Designing a minibinder against ribosomal protein uL13

The site on large ribosomal subunit protein uL13 from Candidatus Micrarchaeota posed a mixed chemical problem. Its helices carried nonpolar side chains among many lysines and arginines, so a binder had to cover greasy surface beside charges that are costly to remove from water.

Target sequence: MKVIDGTNLVMGRMGAKTAKYLLNGEEVVILNAEKIAIVGRTEQIVGKYWNRRQRKDKAHPENSAKTPRRPDMFVKRVIRGMLPFKKTRGRKAYKGLRVYIGEPAEFKDKAREDLSRISCLNVKSRYIEVGKVCERLGYNKGV

Starting minibinder, 78 residues: MSLPEELREIFRKILENRGDLEEFQRKFERLFEESIEEAKRLLEELRGAAVYDGEVDYDNEQVADLLAFLVQYEMIFQ

Predicted complex (target, then binder):
């Protein structure tokens, strides 16, 4: 089992590393999903399309819950997109993934993977936390 | 060469570790402004090709960033 503290990690790069672990048969736990960093043009694109998403949700209220608004589900959905989910190998890999908001007590004493090379502190671009993106998408912390 | 054909070429080069991700992103945004439906179809095509054809180098940071870009766009469309 691999335990990853998501804090300051670049989402795409962390997601790809996680996908590789999962496809190799490892279970992966990701903590602090709300503190994962989205870097560069992705931040701008998500912010730009918030208004269009609001209009579409109004027109189809029954579909408003299809896009993940929770940080843990948002991150999990990103990683699913990096897996061959329609194949058995991809579905098996996906079942090995657990993602959490914050840090559940059972993981407080677990050794964390050293992924400092993919920290947003090493990038020159601006970034936005997953938690902030999810807030723009309608996430309320109490739900 | 059409914008979708340019994007397929850049995408292929990125997967071969010789592409320019910023060029891909800029041109994809132009396609999206021109036609949301064409951008959506191309995005589904390219993400599917990368993930299901078994050639993804998950250790390549540009490839990782490219996949994240495609998946996040896909999530926004839904």
């Amino acid at each position: 089992m691999k335990v990853i503290d998501g804090t300051n990690l670049v989402m795409g790069r962390m997601g790809a590393k996680t996908a590789k672990y999962l496809l190799n048969g490892e279970e992966v736990v990701i903590l602090n999903a709300e503190k994962i960093a989205i870097v560069g043009r992705t931040e701008q694109i998500v912010g730009k399309y918030w208004n269009r998403r609001q209009r579409k949700d109004k027109a189809h209220p029954e579909n408003s819950a299809k896009t993940p608004r929770r940080p843990d589900m948002f991150v999990k959905r990103v990683i699913r997109g990096m897996l061959p989910f329609k194949k058995t190998r991809g579905r098996k890999a996906y079942k090995g993934l657990r993602v959490y908001i914050g840090e559940p007590a059972e993981f407080k004493d677990k050794a964390r993977e050293d992924l400092s090379r993919i920290s947003c502190l090493n990038v020159k671009s601006r970034y936005i936390e997953v938690g902030k993106v999810c807030e723009r998408l309608g996430y309320n912390k109490g739900v | 060469m059409s914008l979708p054909e340019e994007l397929r070429e850049i995408f292929r080069k990125i997967l071969e570790n010789r592409g320019d991700l910023e060029e891909f992103q800029r041109k994809f945004e132009r396609l999206f402004e021109e036609s949301i439906e064409e951008a959506k179809r191309l995005l589904e095509e390219l993400r599917g090709a990368a993930v299901y054809d078994g050639e993804v180098d998950y250790d390549n940071e540009q490839v990782a960033d490219l996949l994240a870009f495609l998946v996040q766009y896909e999530m926004i469309f839904q």

All structures and effects on binding described here were computed, and none was measured. In each round a script mutated the baseline, meaning the best design so far. Mutated residues always belonged to the binder, and the residues they contacted to the target.

Round 1 was A68L+I76M, both in binder helix 4. Ala68 had grazed the target's Gly12 and Met82, while Ile76 lay against Ile45 and Tyr49. The variant was expected to be a much weaker binder and was dropped. The binder shifted, bringing Leu68 to target Leu23 and leaving Met76 without a lasting partner, perhaps because leucine outgrew the space around alanine.

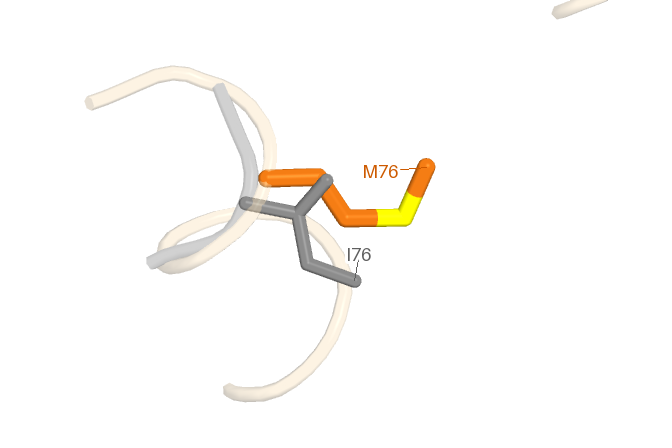
I76M with the old binder laid onto the new pose, old side chain gray and new orange; target residues, elsewhere blue, are too distant to appear. These views use one predicted model apiece and draw its polar contacts as dashes; some don't hold up in repeat predictions, and the text doesn't count them.

Round 2 tried E22Q+Q72K. Glu22 in helix 2 had no regular partner, and Gln72 in helix 4 rested on target Met11 and Thr42. The pair was expected to reduce affinity sharply. No reliable binding mode emerged, possibly because lysine brought positive charge to an already basic surface.

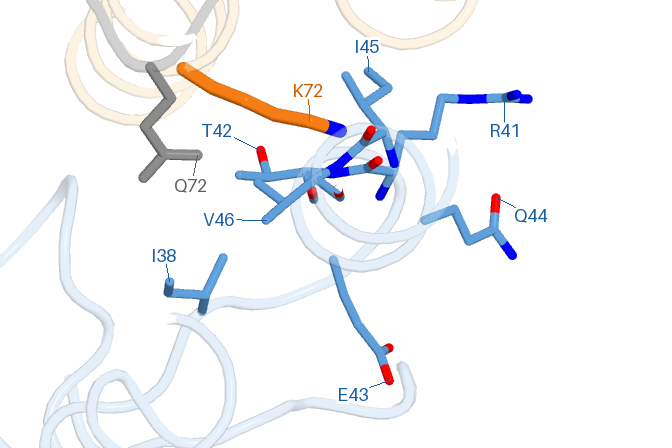
Q72K laid onto the earlier pose, near target Ile38, Thr42 and Ile45.

Round 3, M75Y+I76M, altered the end of helix 4, where Met75 touched target Phe74, Arg77 and Val78, and Ile76 touched Ile45 and Tyr49. A weaker binder was expected. Tyr75 left Val78 and reached Thr67 and Pro68, while Met76 met Val46, Phe74 and Leu137. Farther away, binder Val51 and Tyr58 lost some packing, suggesting that accommodating the new side chains strained the rest of the interface.

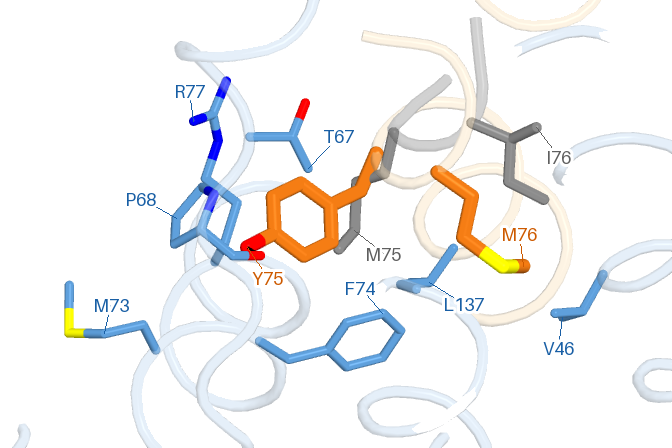
M75Y+I76M with target Val46, Pro68, Phe74 and Arg77.

Round 4 made F69Y+Y73L in helix 4. Both original rings had leaned on target Ile45, and Tyr73 also on Tyr49. These mutations were expected to reduce affinity greatly. The complex could not be modelled with confidence, so no contacts were available to explain the loss.

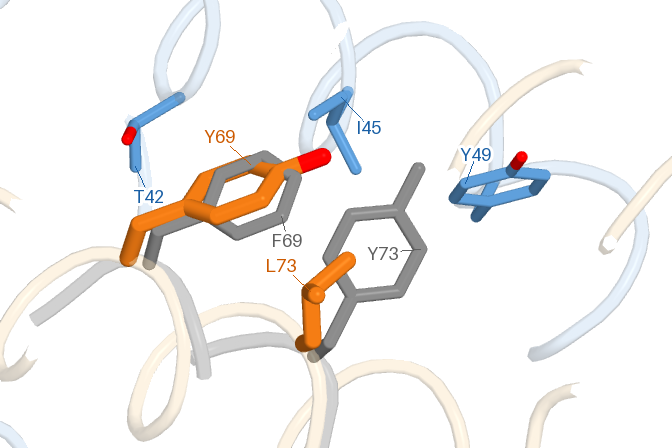
F69Y+Y73L laid onto the earlier pose, beside target Thr42, Ile45 and Tyr49.

In round 5, L67K+V71L replaced helix 4 residues that covered target Met82 (Leu67) and Val78 and Gly81 (Val71). The result was expected to be a far weaker binder, and its placement was uncertain. Burying lysine against methionine was a plausible cost, although the new leucine may have contributed.

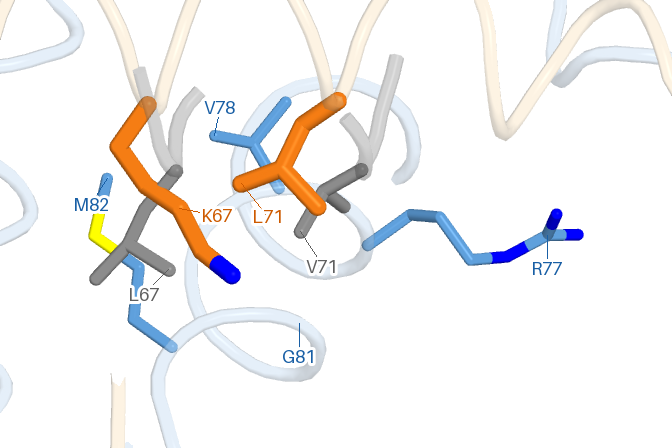
L67K+V71L with target Val78, Gly81 and Met82.

Round 6 introduced R26W+F69W. Arg26 in helix 2 had only brushed target Arg41, and Phe69 sat on Ile45. This combination was expected to reduce affinity. Trp69 still reached Ile45, but Trp26 found no stable partner, and binder Asp59 lost its salt bridge to target Lys17. The added bulk apparently bought little.

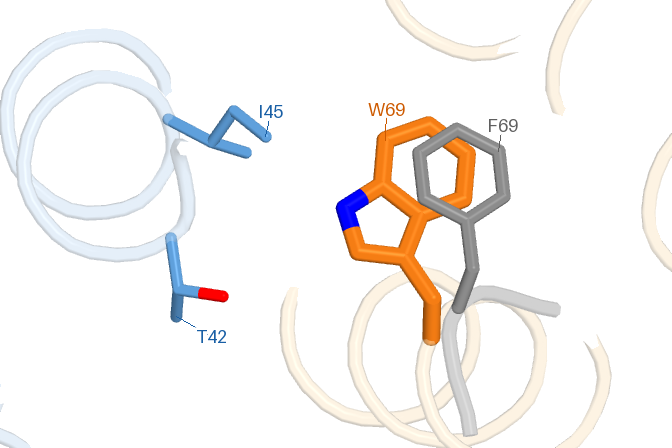
F69W beside target Thr42 and Ile45.

Round 7, I36M+F69V, changed Ile36 in helix 3, which touched target Arg52, along with the ring on Ile45. A much weaker binder was expected. With no dependable model of the complex, the cause could not be traced to either mutation.

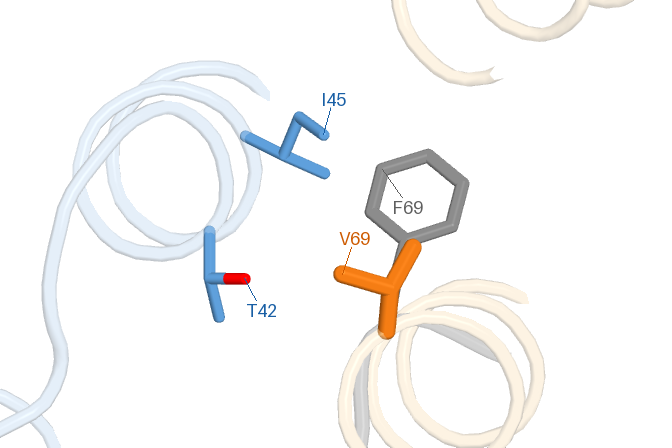
F69V laid onto the earlier pose, near target Thr42 and Ile45.

Round 8 brought R47K+F69T. Arg47 in helix 3 had hydrogen-bonded to the backbone of target Gly81, while Phe69 contacted Ile45. The mutations were expected to reduce affinity severely, and no convincing pose was found. The shorter lysine may have missed the backbone, though its effect was not isolated.

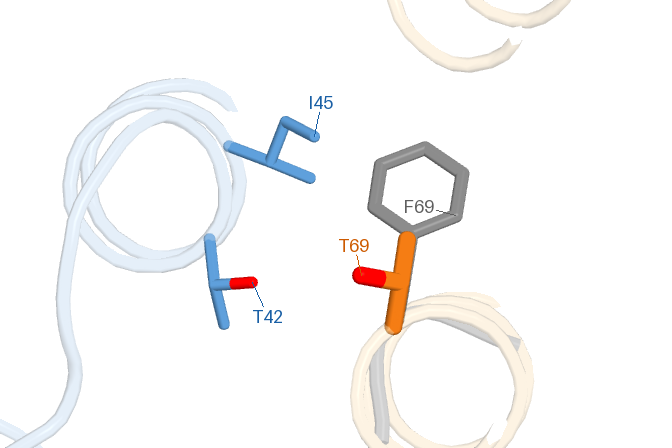
F69T laid onto the earlier pose, near target Thr42 and Ile45.

Round 9 was F32W+M75Q. Phe32 in helix 2 had rested against target Tyr49, and Met75 against Phe74, Arg77 and Val78. This design was expected to be a weaker binder. Trp32 came away from the target, and Gln75 kept Phe74 and Arg77 but lost Val78. A polar amide probably suited that largely nonpolar patch less well than methionine.

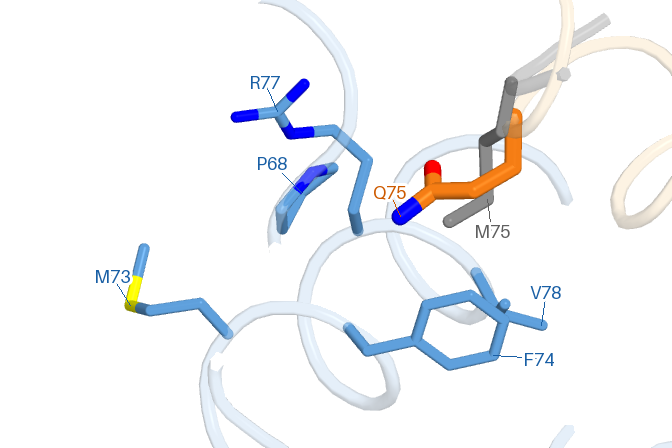
M75Q with target Phe74, Arg77 and Val78.

Round 10 tested Y58W+F69R. The loop residue Tyr58 had lain across target Ala16, Ala19, Lys20 and Leu23 and hydrogen-bonded to the Met82 backbone; Phe69 touched Ile45. Affinity was expected to stay about the same, so the baseline stood. Trp58 covered the same patch without the hydrogen bond, and Arg69 bonded to the backbone of target Val39. Position 69 thus seemed able to do without a ring, unless gains and losses had cancelled.

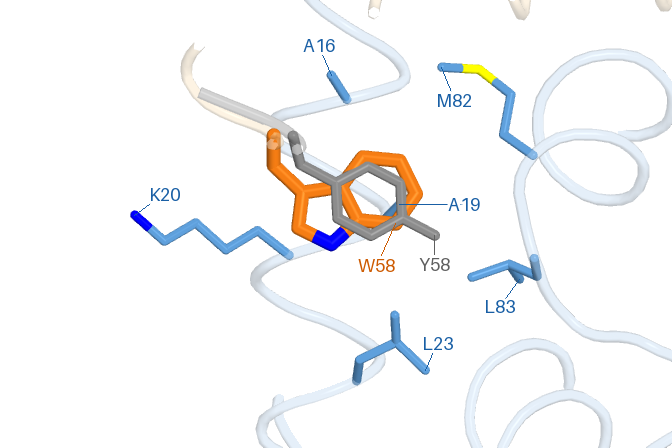
Y58W against target Ala16, Ala19, Lys20, Leu23 and Met82.

In round 11, E29D+Y73Q shortened Glu29 of helix 2, which was salt-bridged to target Arg41, and removed the Tyr73 ring from Ile45 and Tyr49. Little change in affinity was expected, and neither mutation was kept. Asp29 paired with target Lys48 instead, while Gln73 made no persistent contact. One cation apparently stood in for another, and the ring looked dispensable.

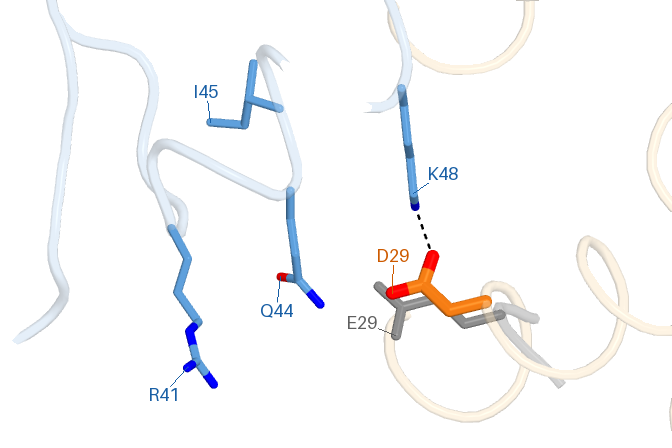
E29D with target Arg41 and Lys48.

Round 12, Y58K+M75Y, replaced the loop tyrosine on the target's Ala16 to Leu23 patch and the methionine on Phe74, Arg77 and Val78. The variant was expected to be a far weaker binder and could not be placed reliably. Lysine may have been repelled by target Lys20, and Tyr75 had already featured in one losing pair.

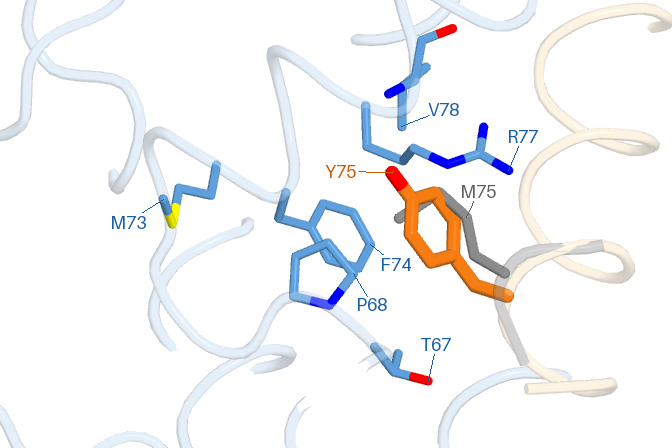
M75Y laid onto the earlier pose, near target Phe74, Arg77 and Val78.

Round 13 trimmed two helix 4 side chains with E74D+I76V. Glu74 had formed a salt bridge with target Arg77, and Ile76 contacted Ile45 and Tyr49. Expected affinity was essentially unchanged, and the starting design remained the baseline. Asp74 lost the bridge and Val76 retained only Tyr49, which suggested that the lost contacts mattered little.

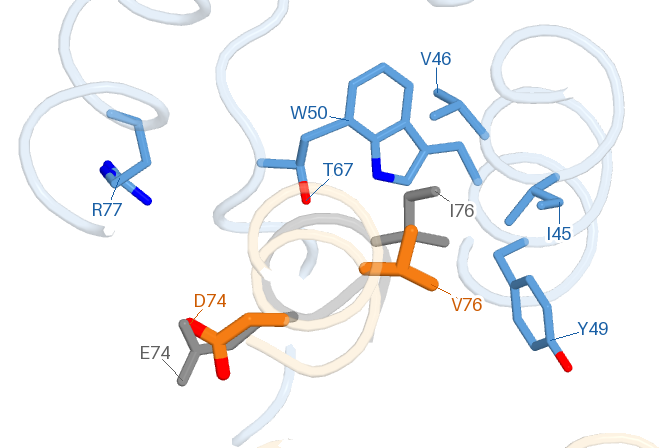
E74D+I76V with target Ile45, Tyr49 and Arg77.

Round 14, A68I+F69W, enlarged the alanine that skimmed target Gly12 and Met82 and the ring on Ile45. It was expected to reduce affinity greatly. Ile68 pressed against Met11, Gly12, Val78 and Met82, and Trp69 stayed on Ile45, but binder Asp65 and Gln72 lost packing on target Arg13 and Met11, respectively. Since the earlier pair containing F69W had fared less badly, crowding at position 68 was the likelier problem.

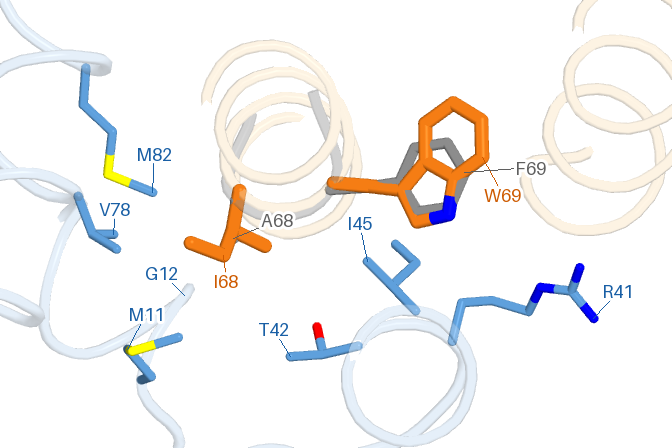
A68I+F69W among target Met11, Gly12, Ile45, Val78 and Met82.

Round 15 made Y52E+I76M. Tyr52 in helix 3 had touched target Pro84, Lys86 and Lys87 and hydrogen-bonded to the backbone of Phe85 and Lys86; Ile76 lay on Ile45 and Tyr49. The pair was expected to enhance affinity, and both mutations entered the baseline. Glu52 preserved those hydrogen bonds and added one from its own backbone to Lys87. Met76 touched Tyr49, and its backbone bonded to Arg53. An acid plausibly suited this lysine-bearing target loop, but neither mutation was tested alone.

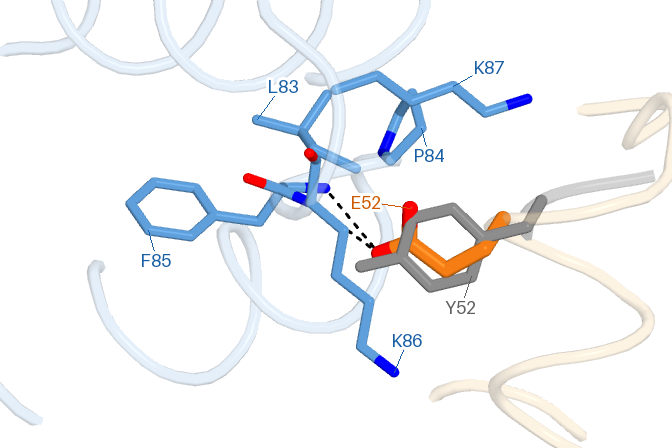
Y52E beside target Pro84, Phe85, Lys86 and Lys87.

Round 16 applied A64G+Q72R to the new baseline. In helix 4, Ala64 had contacted target Arg13, and Gln72 had contacted Met11 and Thr42. A much weaker binder was expected, with no trustworthy pose. As in round 2, a cation at position 72 may have been unwelcome, and glycine could also have loosened the helix.

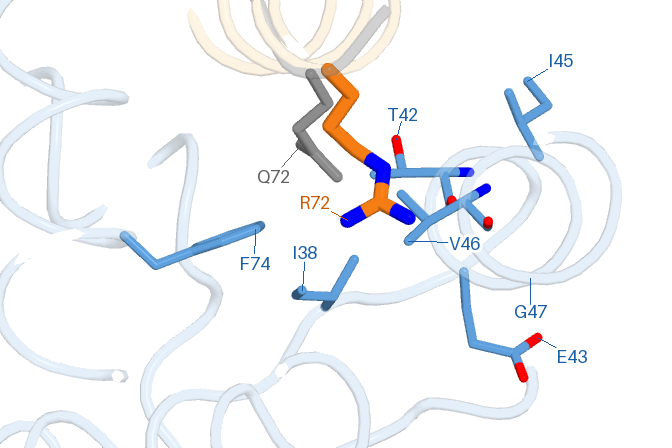
Q72R laid onto the earlier pose, near target Ile38, Thr42 and Val46.

Round 17 was D65N+F69I. Asp65 in helix 4 had lain against target Arg13 in a salt bridge, and Phe69 against Ile45. The mutations were expected to reduce affinity. Asn65 only grazed Val10, Gly12 and Arg13, and Ile69 scarcely reached Thr42. Losing the charge pair probably hurt, though the lost packing may have added to it.

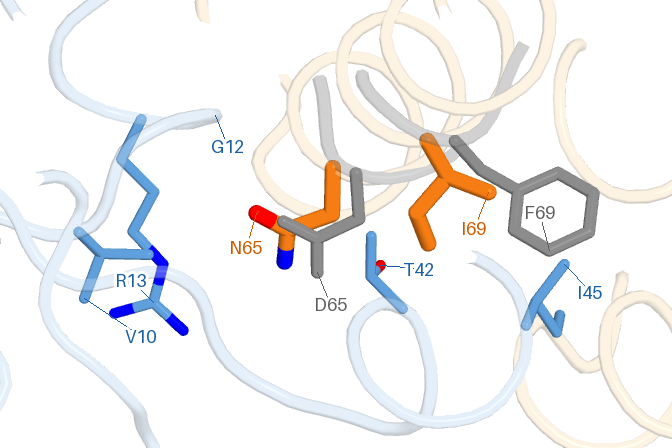
D65N+F69I with target Arg13, Thr42 and Ile45.

In round 18, E52V+L67W changed the glutamate on the target's Pro84 to Lys87 loop and the leucine on Met82. This was expected to be a far weaker binder. Trp67 still touched Met82, but the binder moved, Val52 left the loop, and binder Val51 lost target Met82 and Leu83. Valine's side chain offered no hydrogen bonds, and tryptophan may have wedged the surfaces apart.

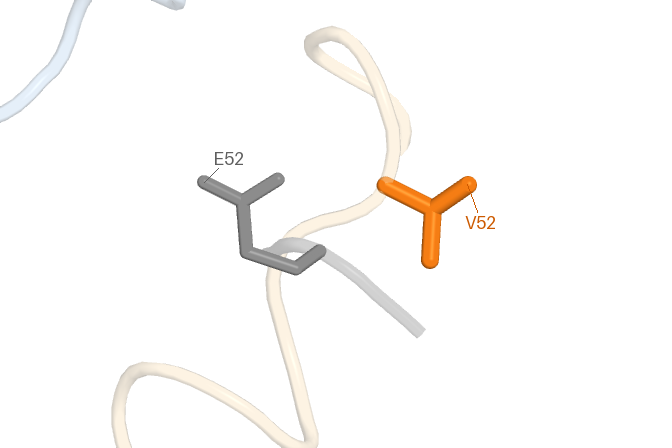
E52V with the old binder laid onto the new pose and no target residue near enough to draw.

Round 19 tried V71I+Q78D. Val71 had rested on target Val78 and Gly81, while the terminal Gln78 lightly touched Asn63, Lys66 and Arg77. The variant was expected to be a stronger binder and became the baseline. Ile71 extended its packing to Met82, which binder Leu67 gave up, and Asp78 formed salt bridges with target Arg69 and Arg77. Fuller packing, charge pairing or both could have been responsible.

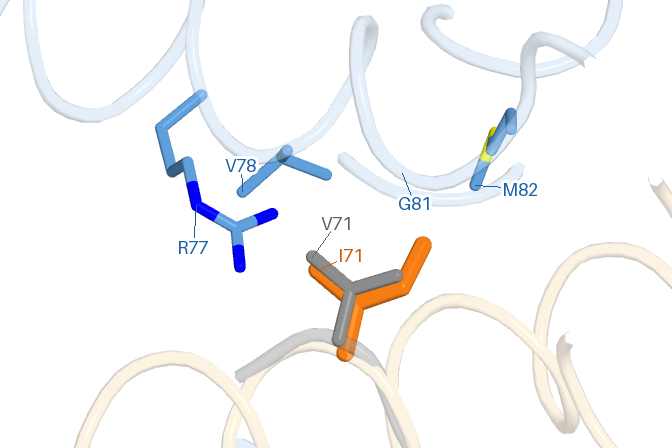
V71I against target Val78, Gly81 and Met82.

The best design therefore carried Y52E+V71I+I76M+Q78D. It was expected to be a stronger binder than the start, and its interface was modelled with confidence.

Final sequence: MSLPEELREIFRKILENRGDLEEFQRKFERLFEESIEEAKRLLEELRGAAVEDGEVDYDNEQVADLLAFLIQYEMMFD

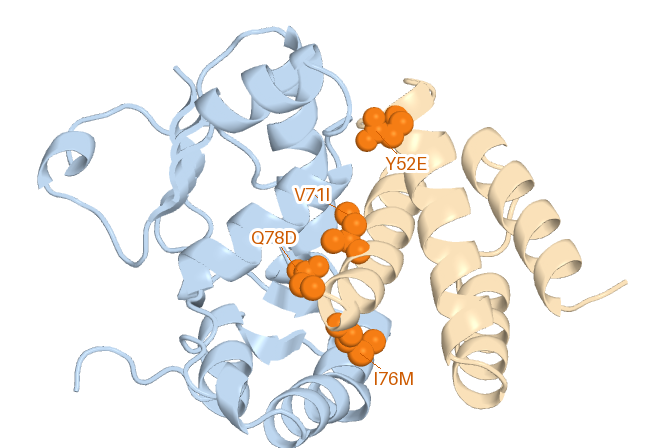
The final complex, with the target pale blue, the binder pale orange and the side chains of Y52E+V71I+I76M+Q78D as orange spheres.

Because mutations came in pairs, the lessons for single positions remained inferences. The predictions favored a snug nonpolar center: binder Val51 and Ile71 around target Met82, Met75 on Phe74 and Val78, and an aromatic ring at binder position 58 over Ala16 to Leu23. Around it they favored acids facing the target's cations, with Glu52 at the Lys86 loop, Asp59 at Lys17 and Lys20, Glu61 and Asp65 at Arg13, and Asp78 at Arg69 and Arg77. Binder positions 29, 73, 74 and 76 tolerated some change, whereas only the arginine variant held level at 69. The predictions argued against bulky replacements for Ala68, lysine or tryptophan at 67, positive charge at 58 or 72, and tyrosine or glutamine at 75.